# Side chains at the interface of a helical minibinder

The target is a Tat pathway signal sequence domain protein from Hyphomicrobiales: MKLFASAAVALFALSQPLMAQEAASTDAETTSDAPAPAGLSISLNSLETTENGCKLTFVVDNELAETIESLQTEVALFNAEGVVDRLTMLDFLTLPAGKKRVRQFELPGQTCDALGGLLLNDIKVCEAGGADCMANLTTDSKAGIPFDG

The starting design is a minibinder of 82 residues: SEEEEKELLDYLFKLIRIYYKAARKEKDPDRAEEYLENMIKYVEEFEALGGPDKEIKVMTKEEQEKFLKEVKEYIERELRKR

Backbone model:
Amino acid sequence: MKLFASAAVALFALSQPLMAQEAASTDAETTSDAPAPAGLSISLNSLETTENGCKLTFVVDNELAETIESLQTEVALFNAEGVVDRLTMLDFLTLPAGKKRVRQFELPGQTCDALGGLLLNDIKVCEAGGADCMANLTTDSKAGIPFDG
Amino acid sequence: SEEEEKELLDYLFKLIRIYYKAARKEKDPDRAEEYLENMIKYVEEFEALGGPDKEIKVMTKEEQEKFLKEVKEYIERELRKR
Repeated sequence: MKLFASAAVALFALSQPLMAQEAASTDAETTSDAPAPAGLSISLNSLETTENGCKLTFVVDNELAETIESLQTEVALFNAEGVVDRLTMLDFLTLPAGKKRVRQFELPGQTCDALGGLLLNDIKVCEAGGADCMANLTTDSKAGIPFDG
Repeated sequence: SEEEEKELLDYLFKLIRIYYKAARKEKDPDRAEEYLENMIKYVEEFEALGGPDKEIKVMTKEEQEKFLKEVKEYIERELRKR
């Protein structure tokens, strides 16, 4: 018996060529087995050097009771020597309550080998109906460099 | 200009906070030492340019002083481990 009707998701990769800090995000749902505390969890899942830079893949698990309509974070990028190379804004977009999302960002002009770590420095925008997005925030990394928060 | 000075102080203060957070969480001792060295450098630069005696966009003077005291106590403890 089919309990999973595959949602036919429209391909929507209508990229514009510019780069800036706009995320070329693909909405994808990923399942995790780890028990989650009631909070927001952001995992750096992988890094991939591309011809334009370093592509970051995050898995974001929103276990708050509220949908996060907009999540914009300031992230510090450390180079391989431990120096802050840049501060960048990552826009994680809408994160439905109780769901996981995959978000991808490309850091222009930088190979992944030059990246020594990430720190989530601040949440600049979190539209979650008054919920405190930082209160139970956790971060981790499976990508071989730290992601602290 | 005075505006440019405040922007630089604001940025130096952000760097101090970033390095402080990173150093406390870093498990690799070589990387932790690099973060500590940068933290010390930016505290010195911040103070040389008149922080915390000058208001910056992100924090009041009192808030800056409280945070810098915390950072300096941390630096002192880490240097004693050497």

The site on the target combines strands, which display Phe78, Leu87 and Leu119 alongside the polar Glu74 and Asn121, with a loop bearing Gly82, Val83 and Val84. The binder meets it mainly through helix 1, with support from helix 2. Every structure here is predicted and every effect rests on a model's scoring of the interface, so nothing has been measured. Each round makes one or more replacements in the parent sequence, meaning the best design so far, and is compared with it.

## Helix 1 and the surface around target Phe78

Round 1. Binder Tyr19 rests against target Phe78, Val83 and Val84 and hydrogen-bonds to the backbone of Gly82 and Val84. What does Y19M do?

Result: Computed binding goes down, and the variant cannot be placed on the target with confidence. Methionine is hydrophobic but has neither ring nor hydroxyl, so the loss probably reflects poorer packing, missing hydrogen bonds or both.

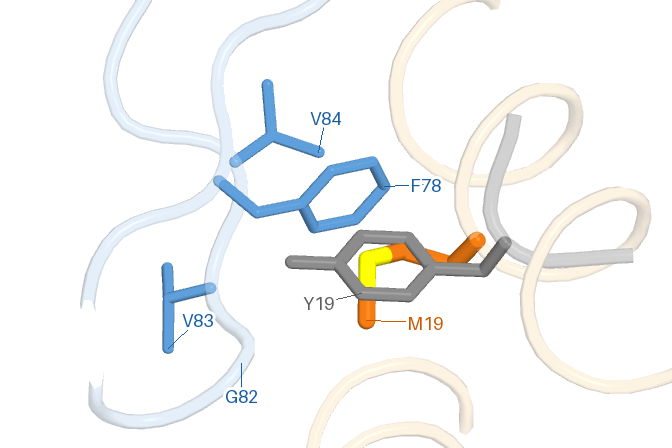
Y19M beside target Phe78, Gly82, Val83 and Val84, with the old side chain gray, the new one orange and target residues blue. Dashes in these pictures mark polar contacts in a single prediction; the text follows the consensus of the predictions, so the two can differ.

Round 2. Binder Ile18 nestles among target Ala76, Phe78, Leu87, Leu119 and Asn121, next to Tyr19 and its bonds to the target loop. How do I18D and Y19V fare together?

Result: The pair is predicted to impair binding, and no reliable pose emerges. Burying a carboxylate among hydrophobic groups is likely costly, though the lost tyrosine could also account for the drop.

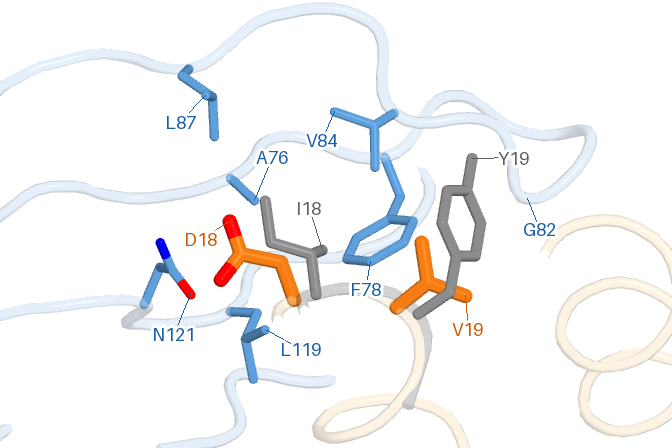
I18D and Y19V laid onto the parent's pose, near target Phe78, Val84, Leu87 and Leu119.

Round 3. Binder Ala22 touches only target Phe78. What follows from the larger side chain of A22V?

Result: The modelled interface improves, and A22V enters the parent sequence. Valine keeps the contact with target Phe78 and also reaches Leu119, apparently filling hydrophobic space that alanine leaves open.

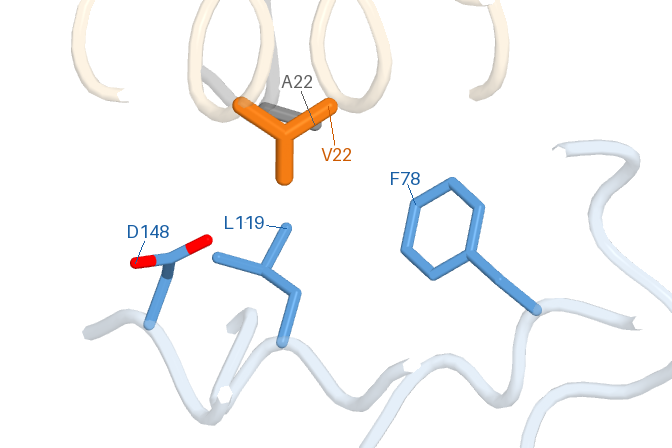
A22V with target Phe78, Leu119 and Asp148.

## Where both helices meet the target

Round 4. On binder helix 2, Glu34 grazes target Glu81 and Gly82, while Tyr35 lies against Phe78 and Gly82. What if E34Y and Y35V shift the aromatic ring back one position?

Result: Computed binding falls sharply, leaving the pose uncertain. A ring at position 34 may be unable to stand in for Tyr35, but either replacement could be responsible.

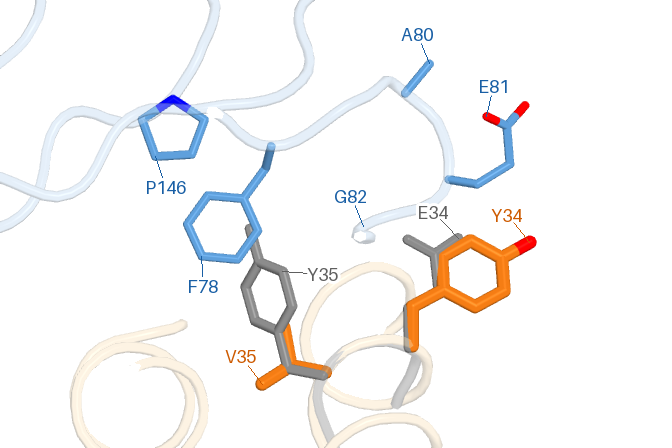
E34Y and Y35V overlaid on the parent's pose, with target Phe78, Glu81 and Gly82.

Round 5. Binder Val22 now sits against target Phe78 and Leu119. What does a further increase in size, V22Y, bring?

Result: The variant is far inferior by the score and has no dependable placement. The space that accommodates valine seems too small for a tyrosine ring.

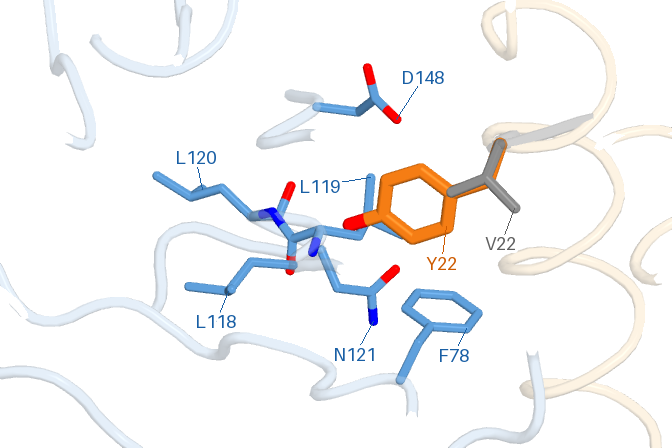
V22Y superimposed on the parent's pose, among target Phe78, Leu119, Asn121 and Asp148.

Round 6. Binder Ile18 and Tyr35 both contact target Phe78, from different helices. How does the interface respond to I18N with Y35N?

Result: The modelled interface deteriorates severely, and the binder's position is unresolved. Small polar amides probably make poor partners for the target's phenyl ring, although their separate costs are unknown.

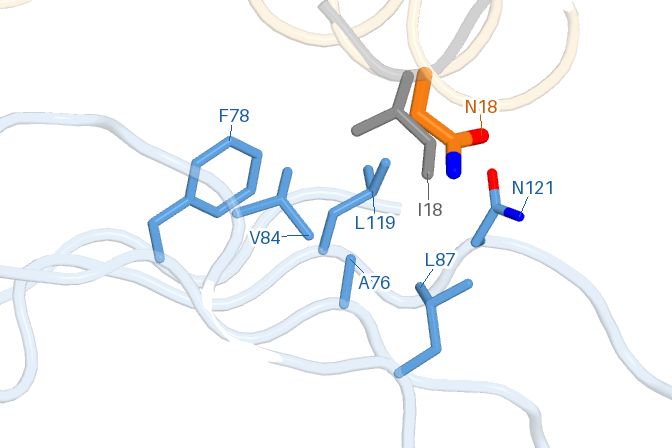
I18N laid onto the parent's pose, facing target Ala76, Phe78, Leu87 and Leu119.

Round 7. Binder Val22 contacts target Phe78 and Leu119, Glu26 in the binder's loop has no regular partner, and Tyr42 on helix 2 just brushes target Val83. What comes of V22N, E26Y and Y42W?

Result: The combination is expected to hurt greatly and yields no trustworthy pose. A polar group in valine's hydrophobic niche is a plausible cause, but the new aromatic residues may contribute.

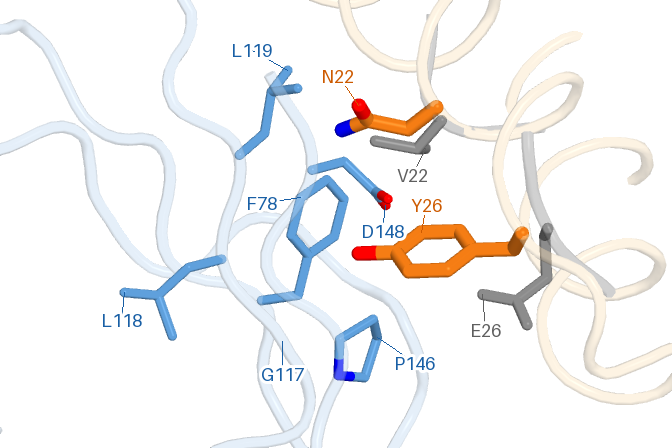
V22N and E26Y overlaid on the parent's pose, near target Phe78, Leu119, Pro146 and Asp148.

## Along helix 1 and into the following loop

Round 8. Binder Lys21 leans on target Leu119 and hydrogen-bonds to both the backbone and the side chain of Asn121. What happens with K21N, which keeps the position polar?

Result: Computed binding goes down, with no clear pose. Asparagine can form hydrogen bonds, but it presumably lacks the length to lie along target Leu119 and still reach Asn121.

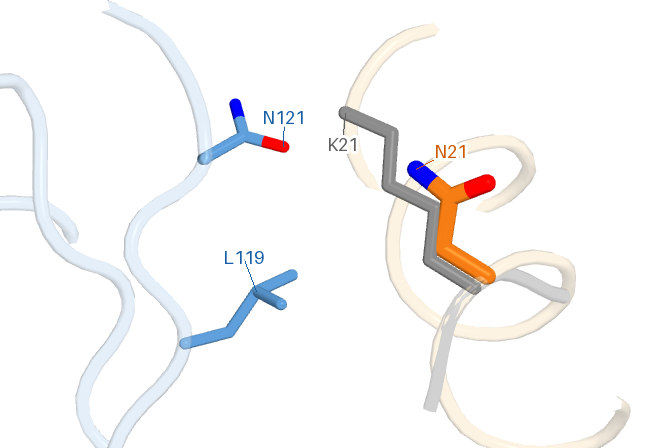
K21N beside target Leu119 and Asn121.

Round 9. Binder Glu26 makes no consistent contact with the target. What is the effect of E26T alone?

Result: The replacement is predicted to improve binding and joins A22V in the parent sequence. Threonine has no consistent partner either, so contacts do not explain the gain. Removing a negative charge in the neighbourhood of target Asp148 is one possibility.

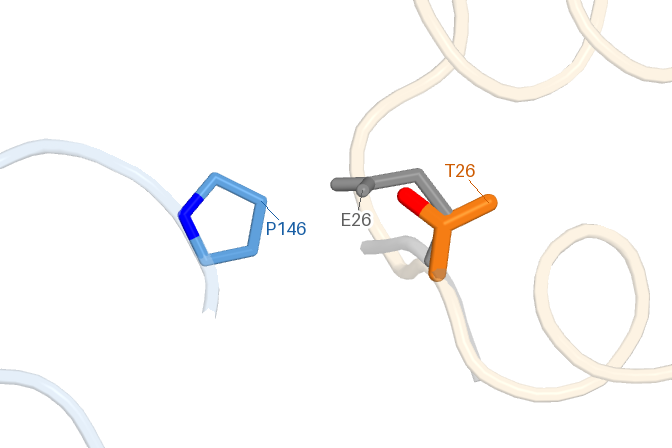
E26T with target Pro146.

Round 10. Binder Leu15 presses against target Val84. How does its isomer compare in L15I?

Result: Isoleucine is inferior by the score, so leucine stays. The contact with target Val84 persists and offers no explanation, though branching nearer the backbone may suit the helix or the local fit less well.

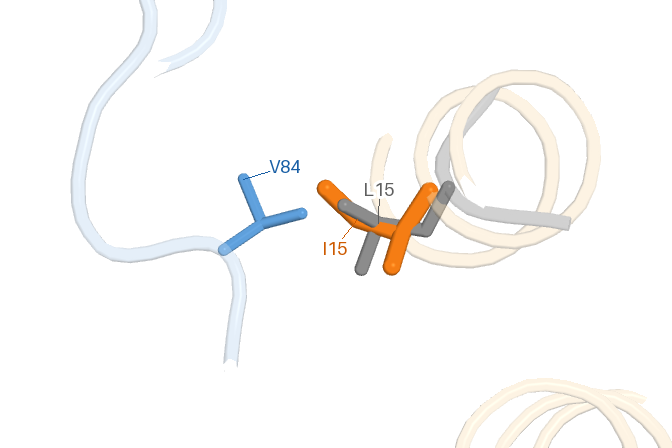
L15I next to target Val84.

Round 11. Binder Ile18, Tyr19 and Val22 cluster around target Phe78, with Tyr19 also bonded to the backbone of target Gly82 and Val84. What do I18L, Y19R and V22Y do together?

Result: Computed binding drops steeply, and no convincing complex is predicted. V22Y does comparable damage alone, so this round says little about the other two replacements.

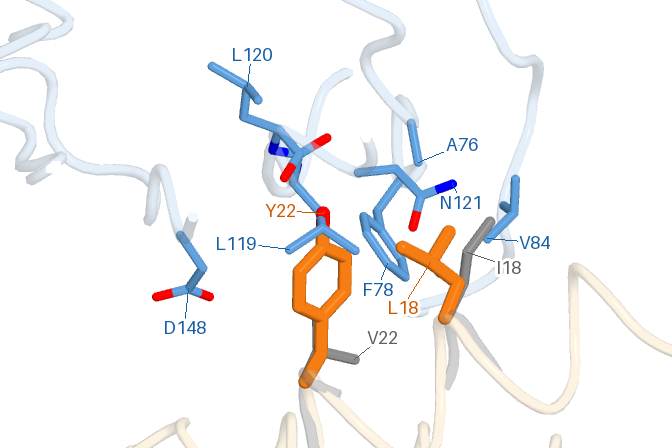
I18L and V22Y superimposed on the parent's pose, with target Ala76, Phe78, Leu119 and Asn121.

## Helix 2 and the edges of the site

Round 12. Binder Lys6 has no lasting target contact, and Glu34 only skims target Glu81 and Gly82. What is the effect of K6Q with E34L?

Result: The modelled interface improves greatly, and both replacements pass into the parent sequence. Leu34 settles against target Glu81 and Gly82, while Gln6 remains unengaged. Elsewhere, binder Val22 gains contact with target Asp148, binder Thr26 hydrogen-bonds to that aspartate, and binder Lys25 moves from it to Gly149. Binder Ile18 loses its contacts with target Ala76 and Leu119.

E34L is the likelier contributor, since it exchanges a negative charge beside a target glutamate for a packing surface, but neither replacement is tested alone.

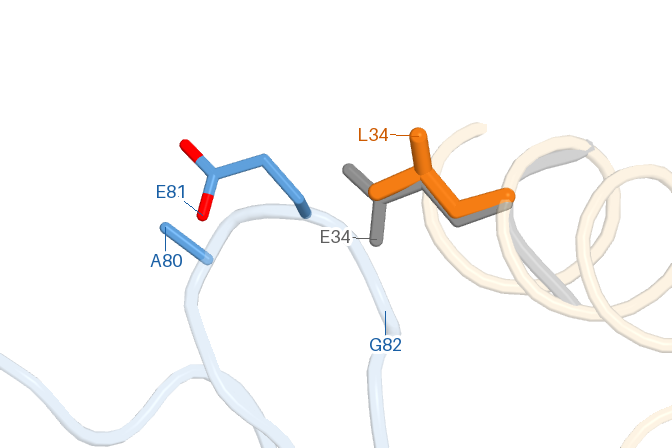
E34L near target Ala80, Glu81 and Gly82, with the old binder laid onto the new pose.

Round 13. Binder Tyr42 makes glancing contact with target Val83, and the binder's loop residues Glu55 and Val58 have no stable target partners. Where do Y42T, E55P and V58G lead?

Result: Computed binding goes up, and all three are carried forward. None of the new residues engages the target steadily, but binder Tyr19 regains contact with target Val83 while losing its hydrogen bond to Gly82. The benefit may be indirect, and the contacts do not reveal its source.

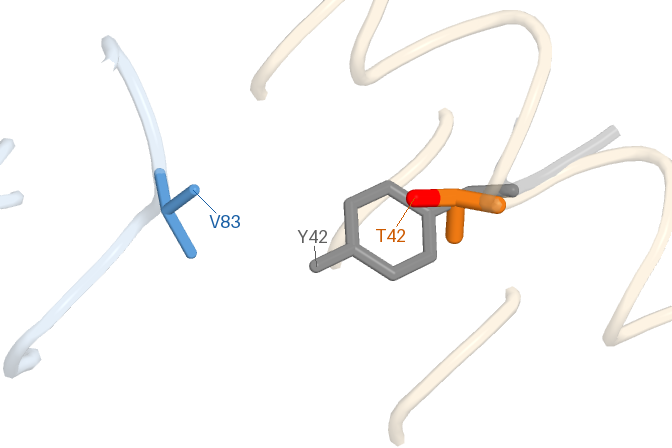
Y42T beside target Val83.

## The central patch and the binder's loops

Round 14. Binder Ile18 now touches target Phe78, Leu87 and Asn121, and binder Thr26 hydrogen-bonds to target Asp148. What do I18S and T26N change?

Result: The pair is predicted to impair binding severely. Ser18 forms a hydrogen bond with target Asn121 but gives up the hydrophobic packing, and Asn26 scarcely reaches target Pro146 and Asp148. The new bond apparently cannot repay what is lost at the two positions.

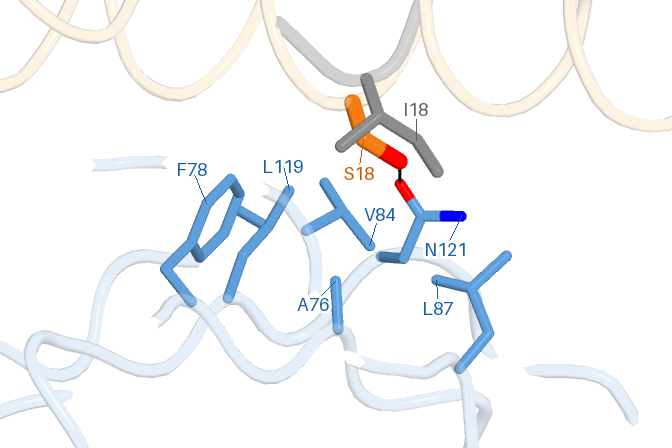
I18S among target Phe78, Leu87, Leu119 and Asn121.

Round 15. Binder Ile56 lies in a loop, without sustained target contact. What happens when I56G removes its side chain?

Result: Computed binding is essentially unchanged, and the parent sequence keeps isoleucine. Glycine also makes no sustained contact, suggesting that this position matters little to the interface.

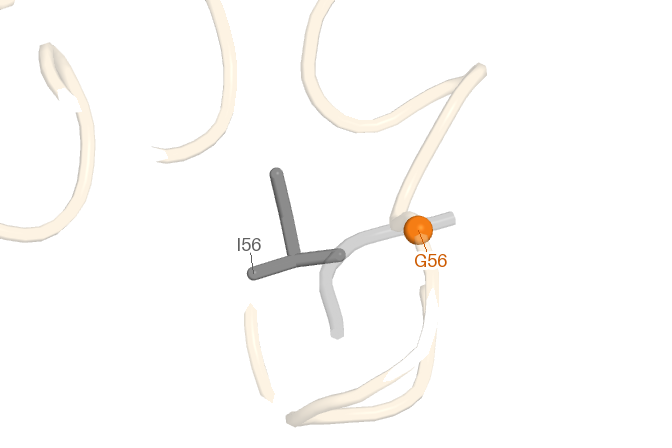
I56G, with no target residue close enough to be drawn.

Round 16. Binder Tyr19 covers target Phe78, Val83 and Val84 and bonds to the Val84 backbone, while binder Val22 meets target Phe78, Leu119 and Asp148. How do Y19W and V22Y fare?

Result: The variant is far inferior by the score, and its placement is uncertain. Crowding at position 22 is again a likely reason, so tryptophan at 19 cannot be judged separately.

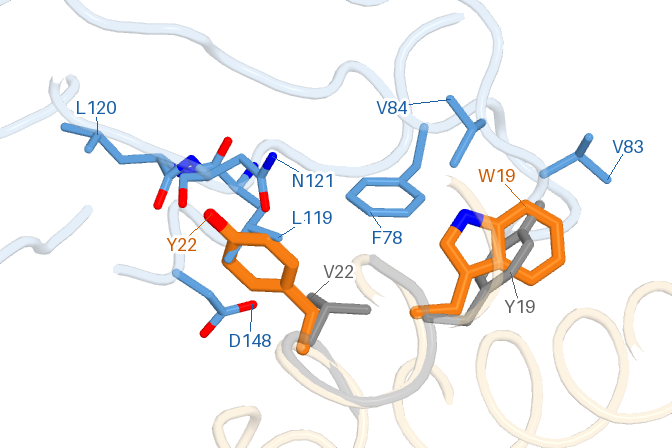
Y19W and V22Y laid onto the parent's pose, near target Phe78, Val83, Val84 and Leu119.

Round 17. Binder Lys14 forms a salt bridge with target Glu74 and lies against Leu87. Binder Val22 occupies its niche by target Phe78, and binder Leu34 rests on target Glu81 and Gly82. What follows from K14H, V22R and L34V?

Result: The modelled interface deteriorates sharply, with no reliable pose to inspect. Histidine probably forfeits the salt bridge, arginine brings bulk and charge to a small space, and valine has less reach than leucine. Any of these could contribute.

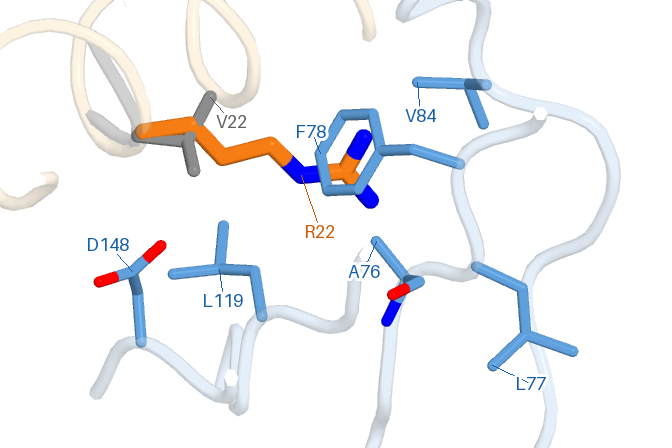
V22R overlaid on the parent's pose, with target Phe78, Leu119 and Asp148.

Round 18. Binder Arg17 has no regular target partner, whereas Thr26 hydrogen-bonds to target Asp148. What do R17K and T26S do?

Result: Predicted binding stays about level, and the parent sequence is retained. Lys17 remains unengaged, Ser26 only grazes target Asp148, and binder Lys14 comes near the like charge of target Lys124. Unless the replacements offset each other, the hydrogen bond from position 26 appears dispensable.

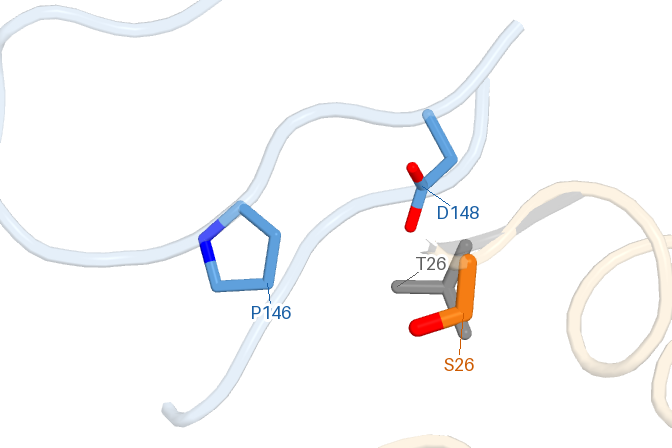
T26S beside target Pro146 and Asp148.

## The interface as a whole

The best design overall comes from round 13: SEEEEQELLDYLFKLIRIYYKVARKTKDPDRAELYLENMIKTVEEFEALGGPDKPIKGMTKEEQEKFLKEVKEYIERELRKR

It carries K6Q, A22V, E26T, E34L, Y42T, E55P and V58G. It is far superior to the starting design by the score, and its interface is predicted with confidence.

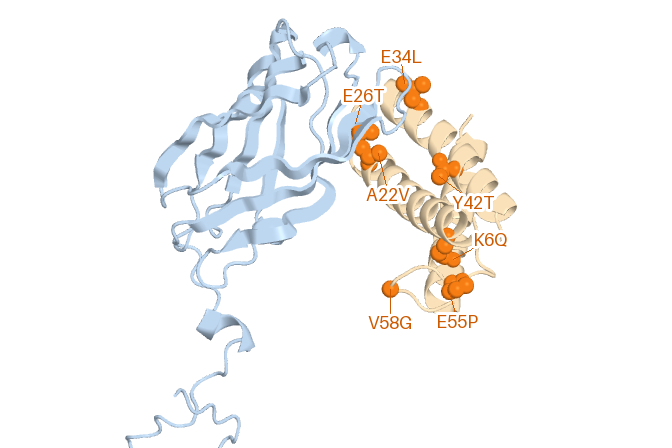
The final complex, with the target pale blue, the binder pale orange and the side chains that differ from the start as orange spheres.

The predictions favor a binder that surrounds target Phe78 with well-fitted hydrophobic groups: isoleucine at 18, valine at 22 and tyrosines at 19 and 35. Single replacements support Val22 over both alanine and tyrosine, Tyr19 over methionine, and Leu15 over isoleucine against target Val84. The case for Ile18 and Tyr35 rests on their contacts and on combined replacements.

Around this core, the favored binder has a long hydrogen-bond donor, Lys21, for target Asn121, and probably benefits from leucine instead of glutamate at 34, beside target Glu81. At binder position 26, threonine is preferred to glutamate, and serine seems tolerated. Binder Lys14 pairs with target Glu74, while binder Lys25, Arg31 and Asn38 hydrogen-bond to the target backbone, though no round isolates their worth.

The predictions argue against a bulky residue at binder position 22, shortening Lys21 and giving up Tyr19. Less directly, they also disfavor polar or charged side chains in place of the binder's Ile18, Val22 and Tyr35.